The surface that this nanobody covers on muconolactone Delta-isomerase from Acinetobacter baylyi is mostly helical. It takes in the exposed face of one long helix, the end of a second, and the proline-containing loops beside them, with hydrophobic side chains scattered among polar ones.

Target sequence: MLFQVRMDVHLPVSMPTDQANQIKSVEKAYSQELQRQGKWRHIWRITGQYSNISIFDVESNEELHTILQGLPLYPYMKIEVMALNRHPSSVRDDDS

Starting nanobody: EVQLVESGGGVVQPGGSLRLSCAASGFTLSTSSMYWYRQAAGIERELIASILRNGMTIYVDSVKGRFTISRDNSENTMYLQMNSLRAEDTGLYYCARFVLPSSRPDLAYLYWGQGTLVTVSS

All structures and binding effects here are computed, and however believable, none has been measured. Each mutant is made from the working design, the best so far, and compared with it. Mutations are always in the nanobody, and numbering runs sequentially along each chain.

N54F/F98L changes CDR2 and CDR3 together. The starting nanobody cannot be placed reliably on the target, so Asn54 and Phe98 have no assignable contacts. Predicted affinity is about the same. The mutant has no clear binding mode either, and the start remains the working design.

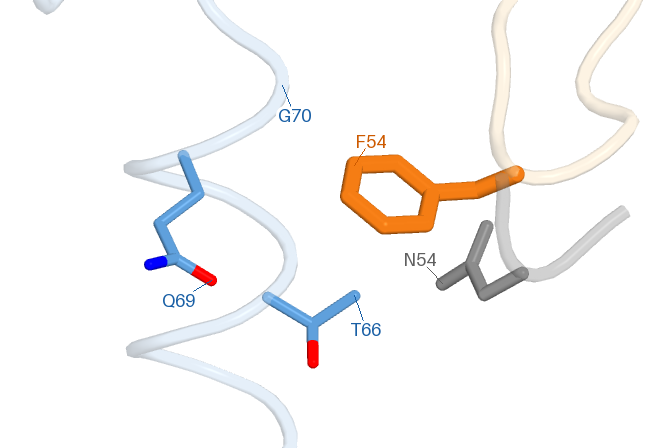
N54F, with the old side chain gray, the new one orange, and target residues Thr66, Gln69 and Gly70 blue. Throughout, dashed lines are the polar contacts of just the one model drawn; the description keeps to bonds found in a majority of the models.

L52W puts a large indole in CDR2 in place of Leu52, whose partners are likewise unknown. It is expected to make little difference. The placement stays uncertain, and the mutation is dropped.

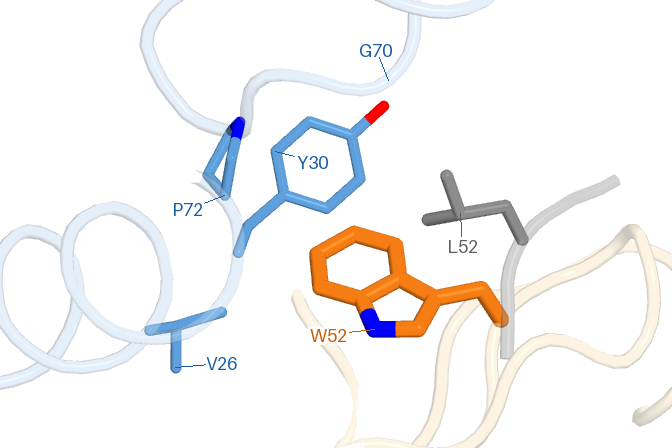
L52W with target residues Val26, Tyr30, Gly70 and Pro72.

L52M/L100Q/A108V replaces one CDR2 and two CDR3 residues, none with defined contacts. This mutant is predicted to bind more tightly and becomes the working design. A definite complex now appears: Met52 rests against target Tyr30, while Val108 lies against target Tyr76 and makes backbone hydrogen bonds to it and to target Gln19. Gln100 finds no consistent partner. Flexible methionine and branched valine plausibly anchor the two loops on the tyrosines, though no single mutation can be credited.

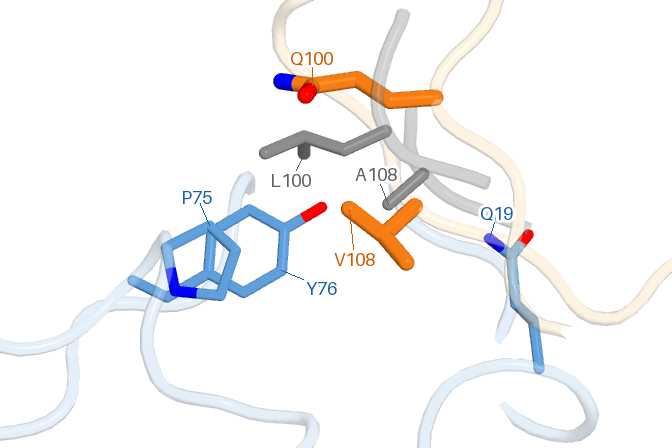
A108V and L100Q with target residues Gln19, Pro75 and Tyr76.

D106E/V108P alters two CDR3 residues that both make backbone hydrogen bonds to target Tyr76; Val108 also packs against that residue and bonds to target Gln19. Predicted affinity is lower, and the binding mode becomes uncertain. Proline restricts the backbone and lacks an amide hydrogen, which may not suit a segment that binds through its main chain.

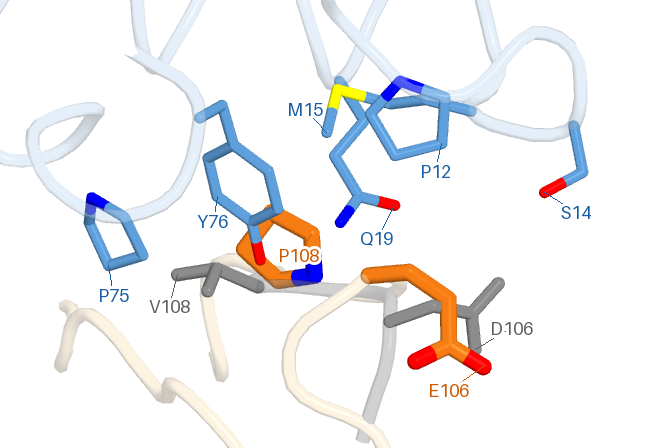
V108P and D106E with target residues Pro12, Ser14, Gln19 and Tyr76.

D106E/V108A changes the same pair facing target Gln19 and Tyr76, this time shortening the valine. It is predicted to bind more weakly, again without a reliable placement. Alanine keeps an ordinary backbone, so lost side-chain packing is a reasonable suspect, although both mutants share D106E and its part is not separated.

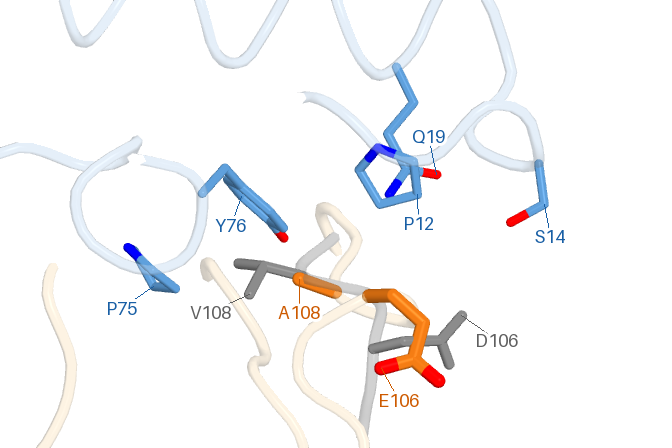
V108A and D106E with target residues Pro12, Ser14, Gln19 and Tyr76.

In Y35W/F98Y/R104L, the outgoing Tyr35 touches target Val26, Phe98 sits on target Ile23, Val26 and Pro72, and Arg104 hydrogen-bonds to target Ser14. The combination is expected to hurt. Trp35 reaches Val26 and Pro72, Tyr98 shifts to target Gln19 and Ile23, and Leu104 has no lasting contact. Although nanobody Tyr37 picks up target Gln22, contacts with target Met15, Glu33 and Tyr76 are lost. The larger rings may push the nanobody out of its earlier seat.

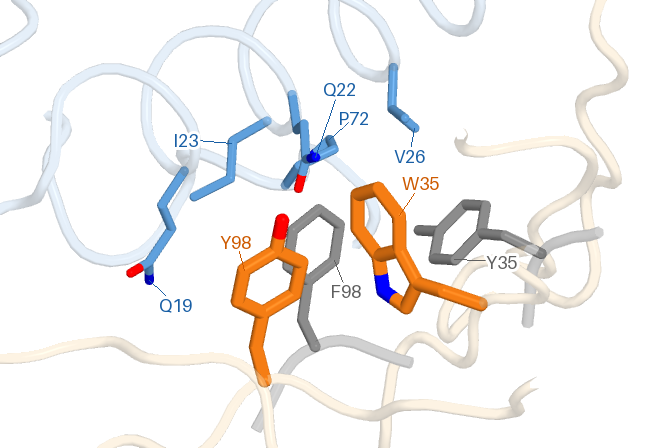
F98Y and Y35W with target residues Gln19, Ile23, Val26 and Pro72.

D106L/Y109S removes the charge of Asp106, backbone-bonded to target Tyr76, and the ring of Tyr109, which lies against target Gln19. The mutant is inferior by the score. Both new residues keep those contacts, and hydrogen bonds even appear elsewhere. Serine's smaller surface may matter, as may nanobody Lys64 approaching the like-charged target Arg36, but the contacts give no clear explanation.

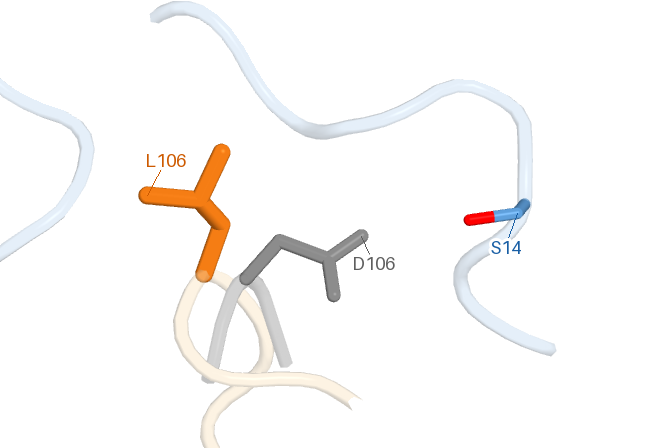
D106L with target residue Ser14.

M52V/F98Y/R104E changes the methionine on target Tyr30, the phenylalanine on target Ile23, Val26 and Pro72, and the arginine bonded to target Ser14. Predicted affinity is far lower, and no dependable complex remains. Valine has less reach, tyrosine brings a hydroxyl to a hydrophobic patch, and glutamate reverses a charge; any of these could contribute.

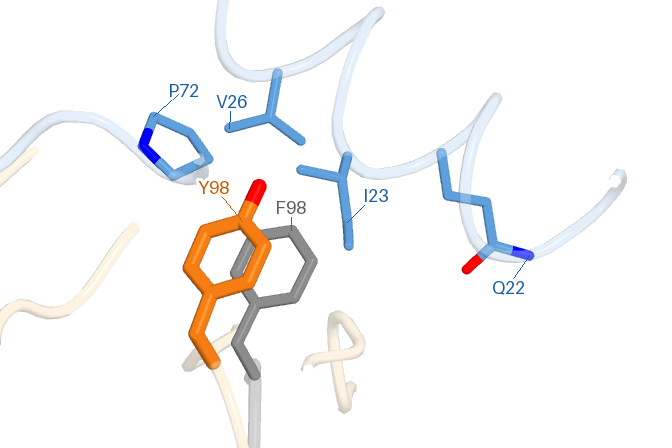
F98Y with target residues Gln22, Ile23, Val26 and Pro72.

M52L/Y109S/L110N replaces residues that lie against target Tyr30, Gln19 and Gln22, respectively. This mutant is predicted to bind much more weakly and cannot be positioned with confidence. Two small polar side chains probably cover the long helix poorly, and the return to leucine at 52 may add to the cost.

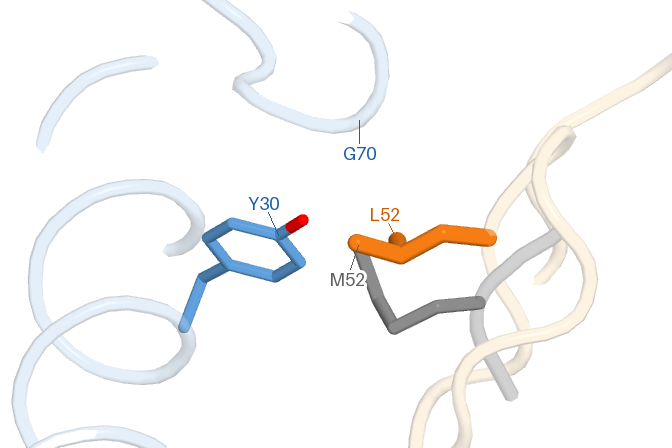
M52L with target residues Tyr30 and Gly70.

L107M acts alone on the leucine that meets Pro12 and Met15 in a target loop. Predicted affinity is essentially unchanged, so Leu107 stays. Methionine keeps both partners and adds target Ser14, while nanobody Lys64 forms a salt bridge with target Glu33 but also nears target Arg36. The loop seems content with either hydrophobic side chain.

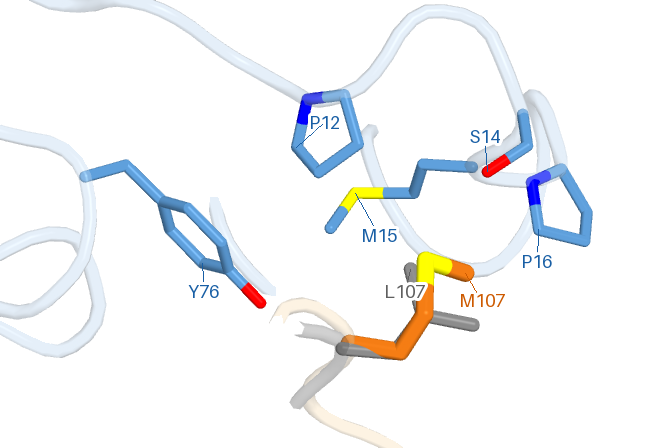
L107M with target residues Pro12, Ser14, Met15, Pro16 and Tyr76.

Y35F/D106L/Y109S takes the hydroxyl from the tyrosine on target Val26 and repeats the earlier pair facing target Tyr76 and Gln19. Together they are expected to hurt. All three positions keep their partners, but Leu107 leaves target Met15 and nanobody Glu44 comes near the like-charged target Asp18. Since D106L/Y109S is unfavorable without Y35F, there is no need to blame the missing hydroxyl.

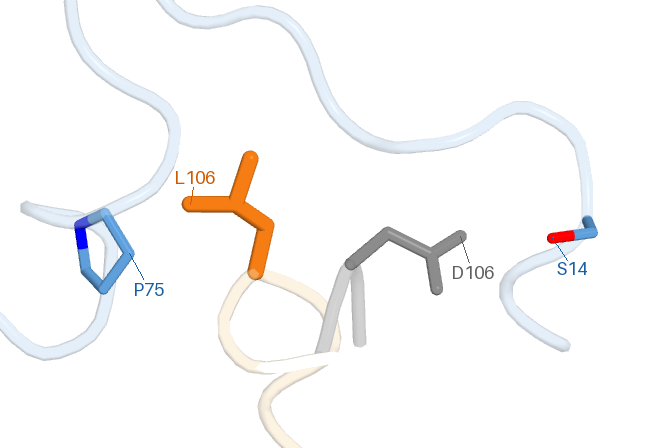
D106L with target residues Ser14 and Pro75.

M52W/R53T/F98W puts tryptophans at the positions touching target Tyr30 and the target's Ile23, Val26 and Pro72 patch, and shortens Arg53, which only grazes target Gln69. It is far inferior by the score, with no trustworthy placement. Two indoles may be more than these sites can hold, although the lost arginine cannot be ruled out.

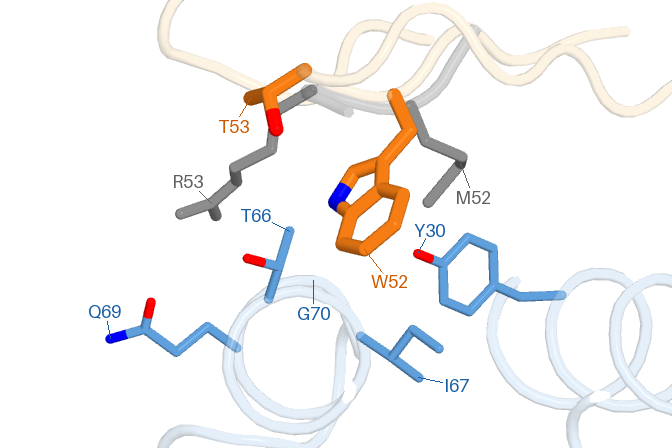
M52W and R53T with target residues Tyr30, Thr66, Gln69 and Gly70.

N54F/D106E replaces Asn54, which touches target Thr66, and lengthens Asp106, backbone-bonded to target Tyr76. Predicted affinity is higher, and both mutations enter the working design. Phe54 spans target Thr66 and Tyr30, joining Met52 on that tyrosine, while Glu106 keeps the backbone bond and reaches target Pro12. Aromatic packing is an attractive explanation, but the two effects are not separated. With glutamate acceptable here, the earlier D106E mutants more likely suffer from losing Val108.

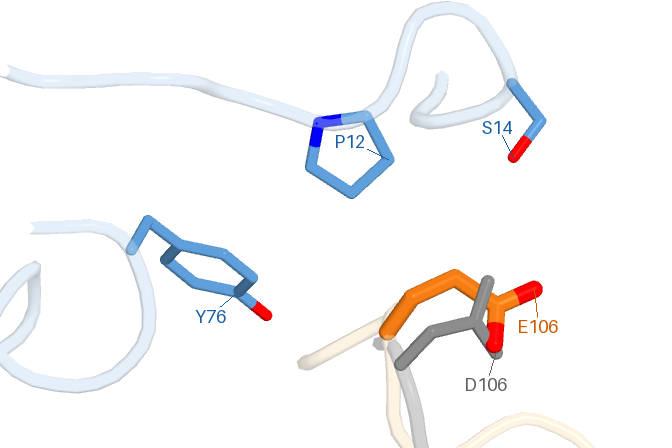
D106E with target residues Pro12, Ser14 and Tyr76.

F98L exchanges the ring that now lies on target Ile23 and Val26 for a smaller aliphatic group. The mutant is predicted to bind more tightly and is carried forward. Leu98 contacts target Pro72, and Gln100 now hydrogen-bonds to the backbone of target Leu71 and Pro72 and rests on target Pro75, though Glu106 leaves target Pro12. Less bulk may let CDR3 settle against the target. N54F/F98L makes no difference in the starting design, so the benefit apparently depends on the other mutations.

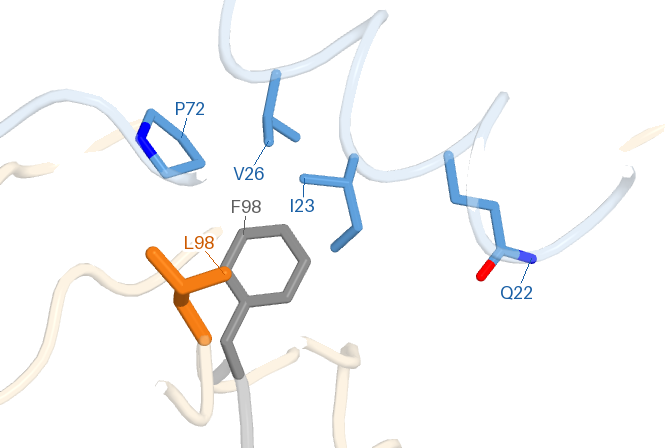
F98L with target residues Gln22, Ile23, Val26 and Pro72.

Q100P removes the glutamine that engages target Leu71, Pro72 and Pro75. The result is about level by the score, and Gln100 is kept. Proline makes no persistent contact, Arg53 loses a hydrogen bond to the backbone of target Gln69, and Val108 loses Pro75. The contacts do not explain this tolerance; perhaps those polar groups are nearly as well satisfied by water.

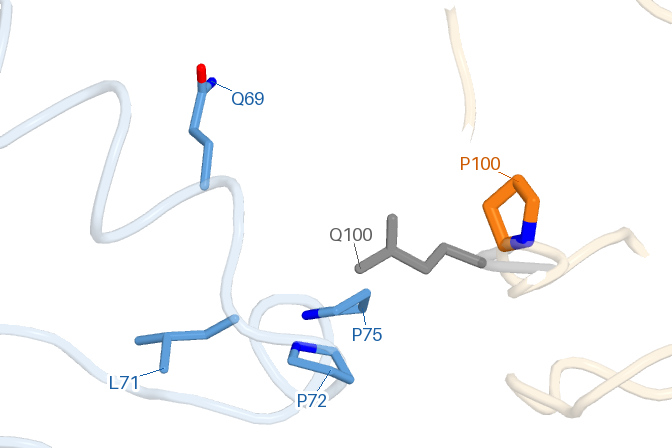
Q100P with target residues Gln69, Leu71, Pro72 and Pro75.

V108T swaps a methyl for a hydroxyl on the valine that touches target Ile23, Pro75 and Tyr76 and is backbone-bonded to target Gln19 and Tyr76. Predicted affinity hardly moves, and valine stays. Threonine keeps those bonds and the packing on Ile23 and Tyr76, although Gln100 and Glu106 lose bonds to target Leu71 and Tyr76, respectively. Set beside the alanine and proline mutants, this suggests that a branched shape matters more than strict hydrophobicity.

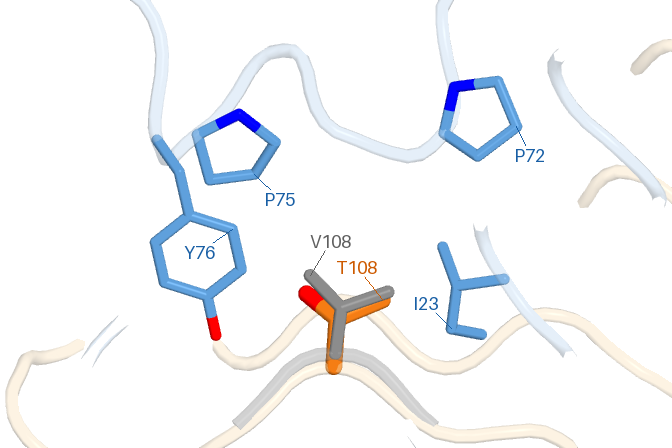
V108T with target residues Ile23, Pro72, Pro75 and Tyr76.

P101L replaces a CDR3 proline that merely brushes target Pro75 and Tyr76. It is predicted to bind more weakly. Leucine finds no stable partner, and further along the loop Leu107 loses target Pro12 and Met15. The proline probably helps by holding CDR3 in shape.

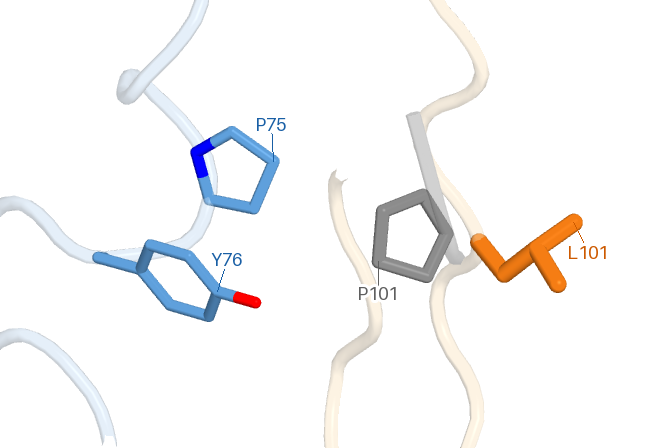
P101L with target residues Pro75 and Tyr76.

The best design overall is therefore L52M/N54F/F98L/L100Q/D106E/A108V, with a confidently modelled interface and a predicted affinity far higher than that of the start.

Final sequence: EVQLVESGGGVVQPGGSLRLSCAASGFTLSTSSMYWYRQAAGIERELIASIMRFGMTIYVDSVKGRFTISRDNSENTMYLQMNSLRAEDTGLYYCARLVQPSSRPELVYLYWGQGTLVTVSS

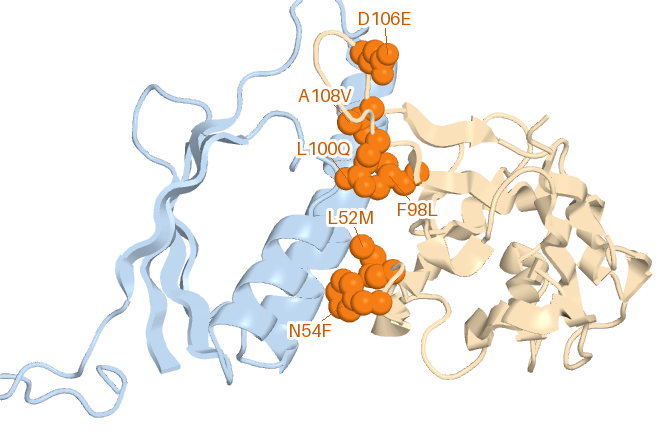
The whole final complex, with the target pale blue, the nanobody pale orange, and side chains that differ from the start as orange spheres.

The predictions favor a largely hydrophobic binder held around the target's two tyrosines. At target Tyr30, they favor flexible Met52 and aromatic Phe54 in CDR2, with Met56 and Ile58 extending the cover along the helix. Nanobody Tyr35 and framework Leu47 cover target Val26. At target Tyr76 and Gln19, they favor backbone hydrogen bonds from CDR3 and a branched valine or threonine at 108. Around that anchor, leucine or methionine suits 107 against target Pro12 and Met15, Tyr109 and Leu110 lie along the long helix, and Glu106 and Pro101 are worth keeping. Once the rest is in place, leucine is preferred to phenylalanine at 98, beside target Pro72, while 100 accepts glutamine or proline.

The predictions disfavor leucine at 101. On the less direct evidence of combined mutations, they also argue against larger rings at 98, alanine or proline at 108, and small polar residues at 109 and 110.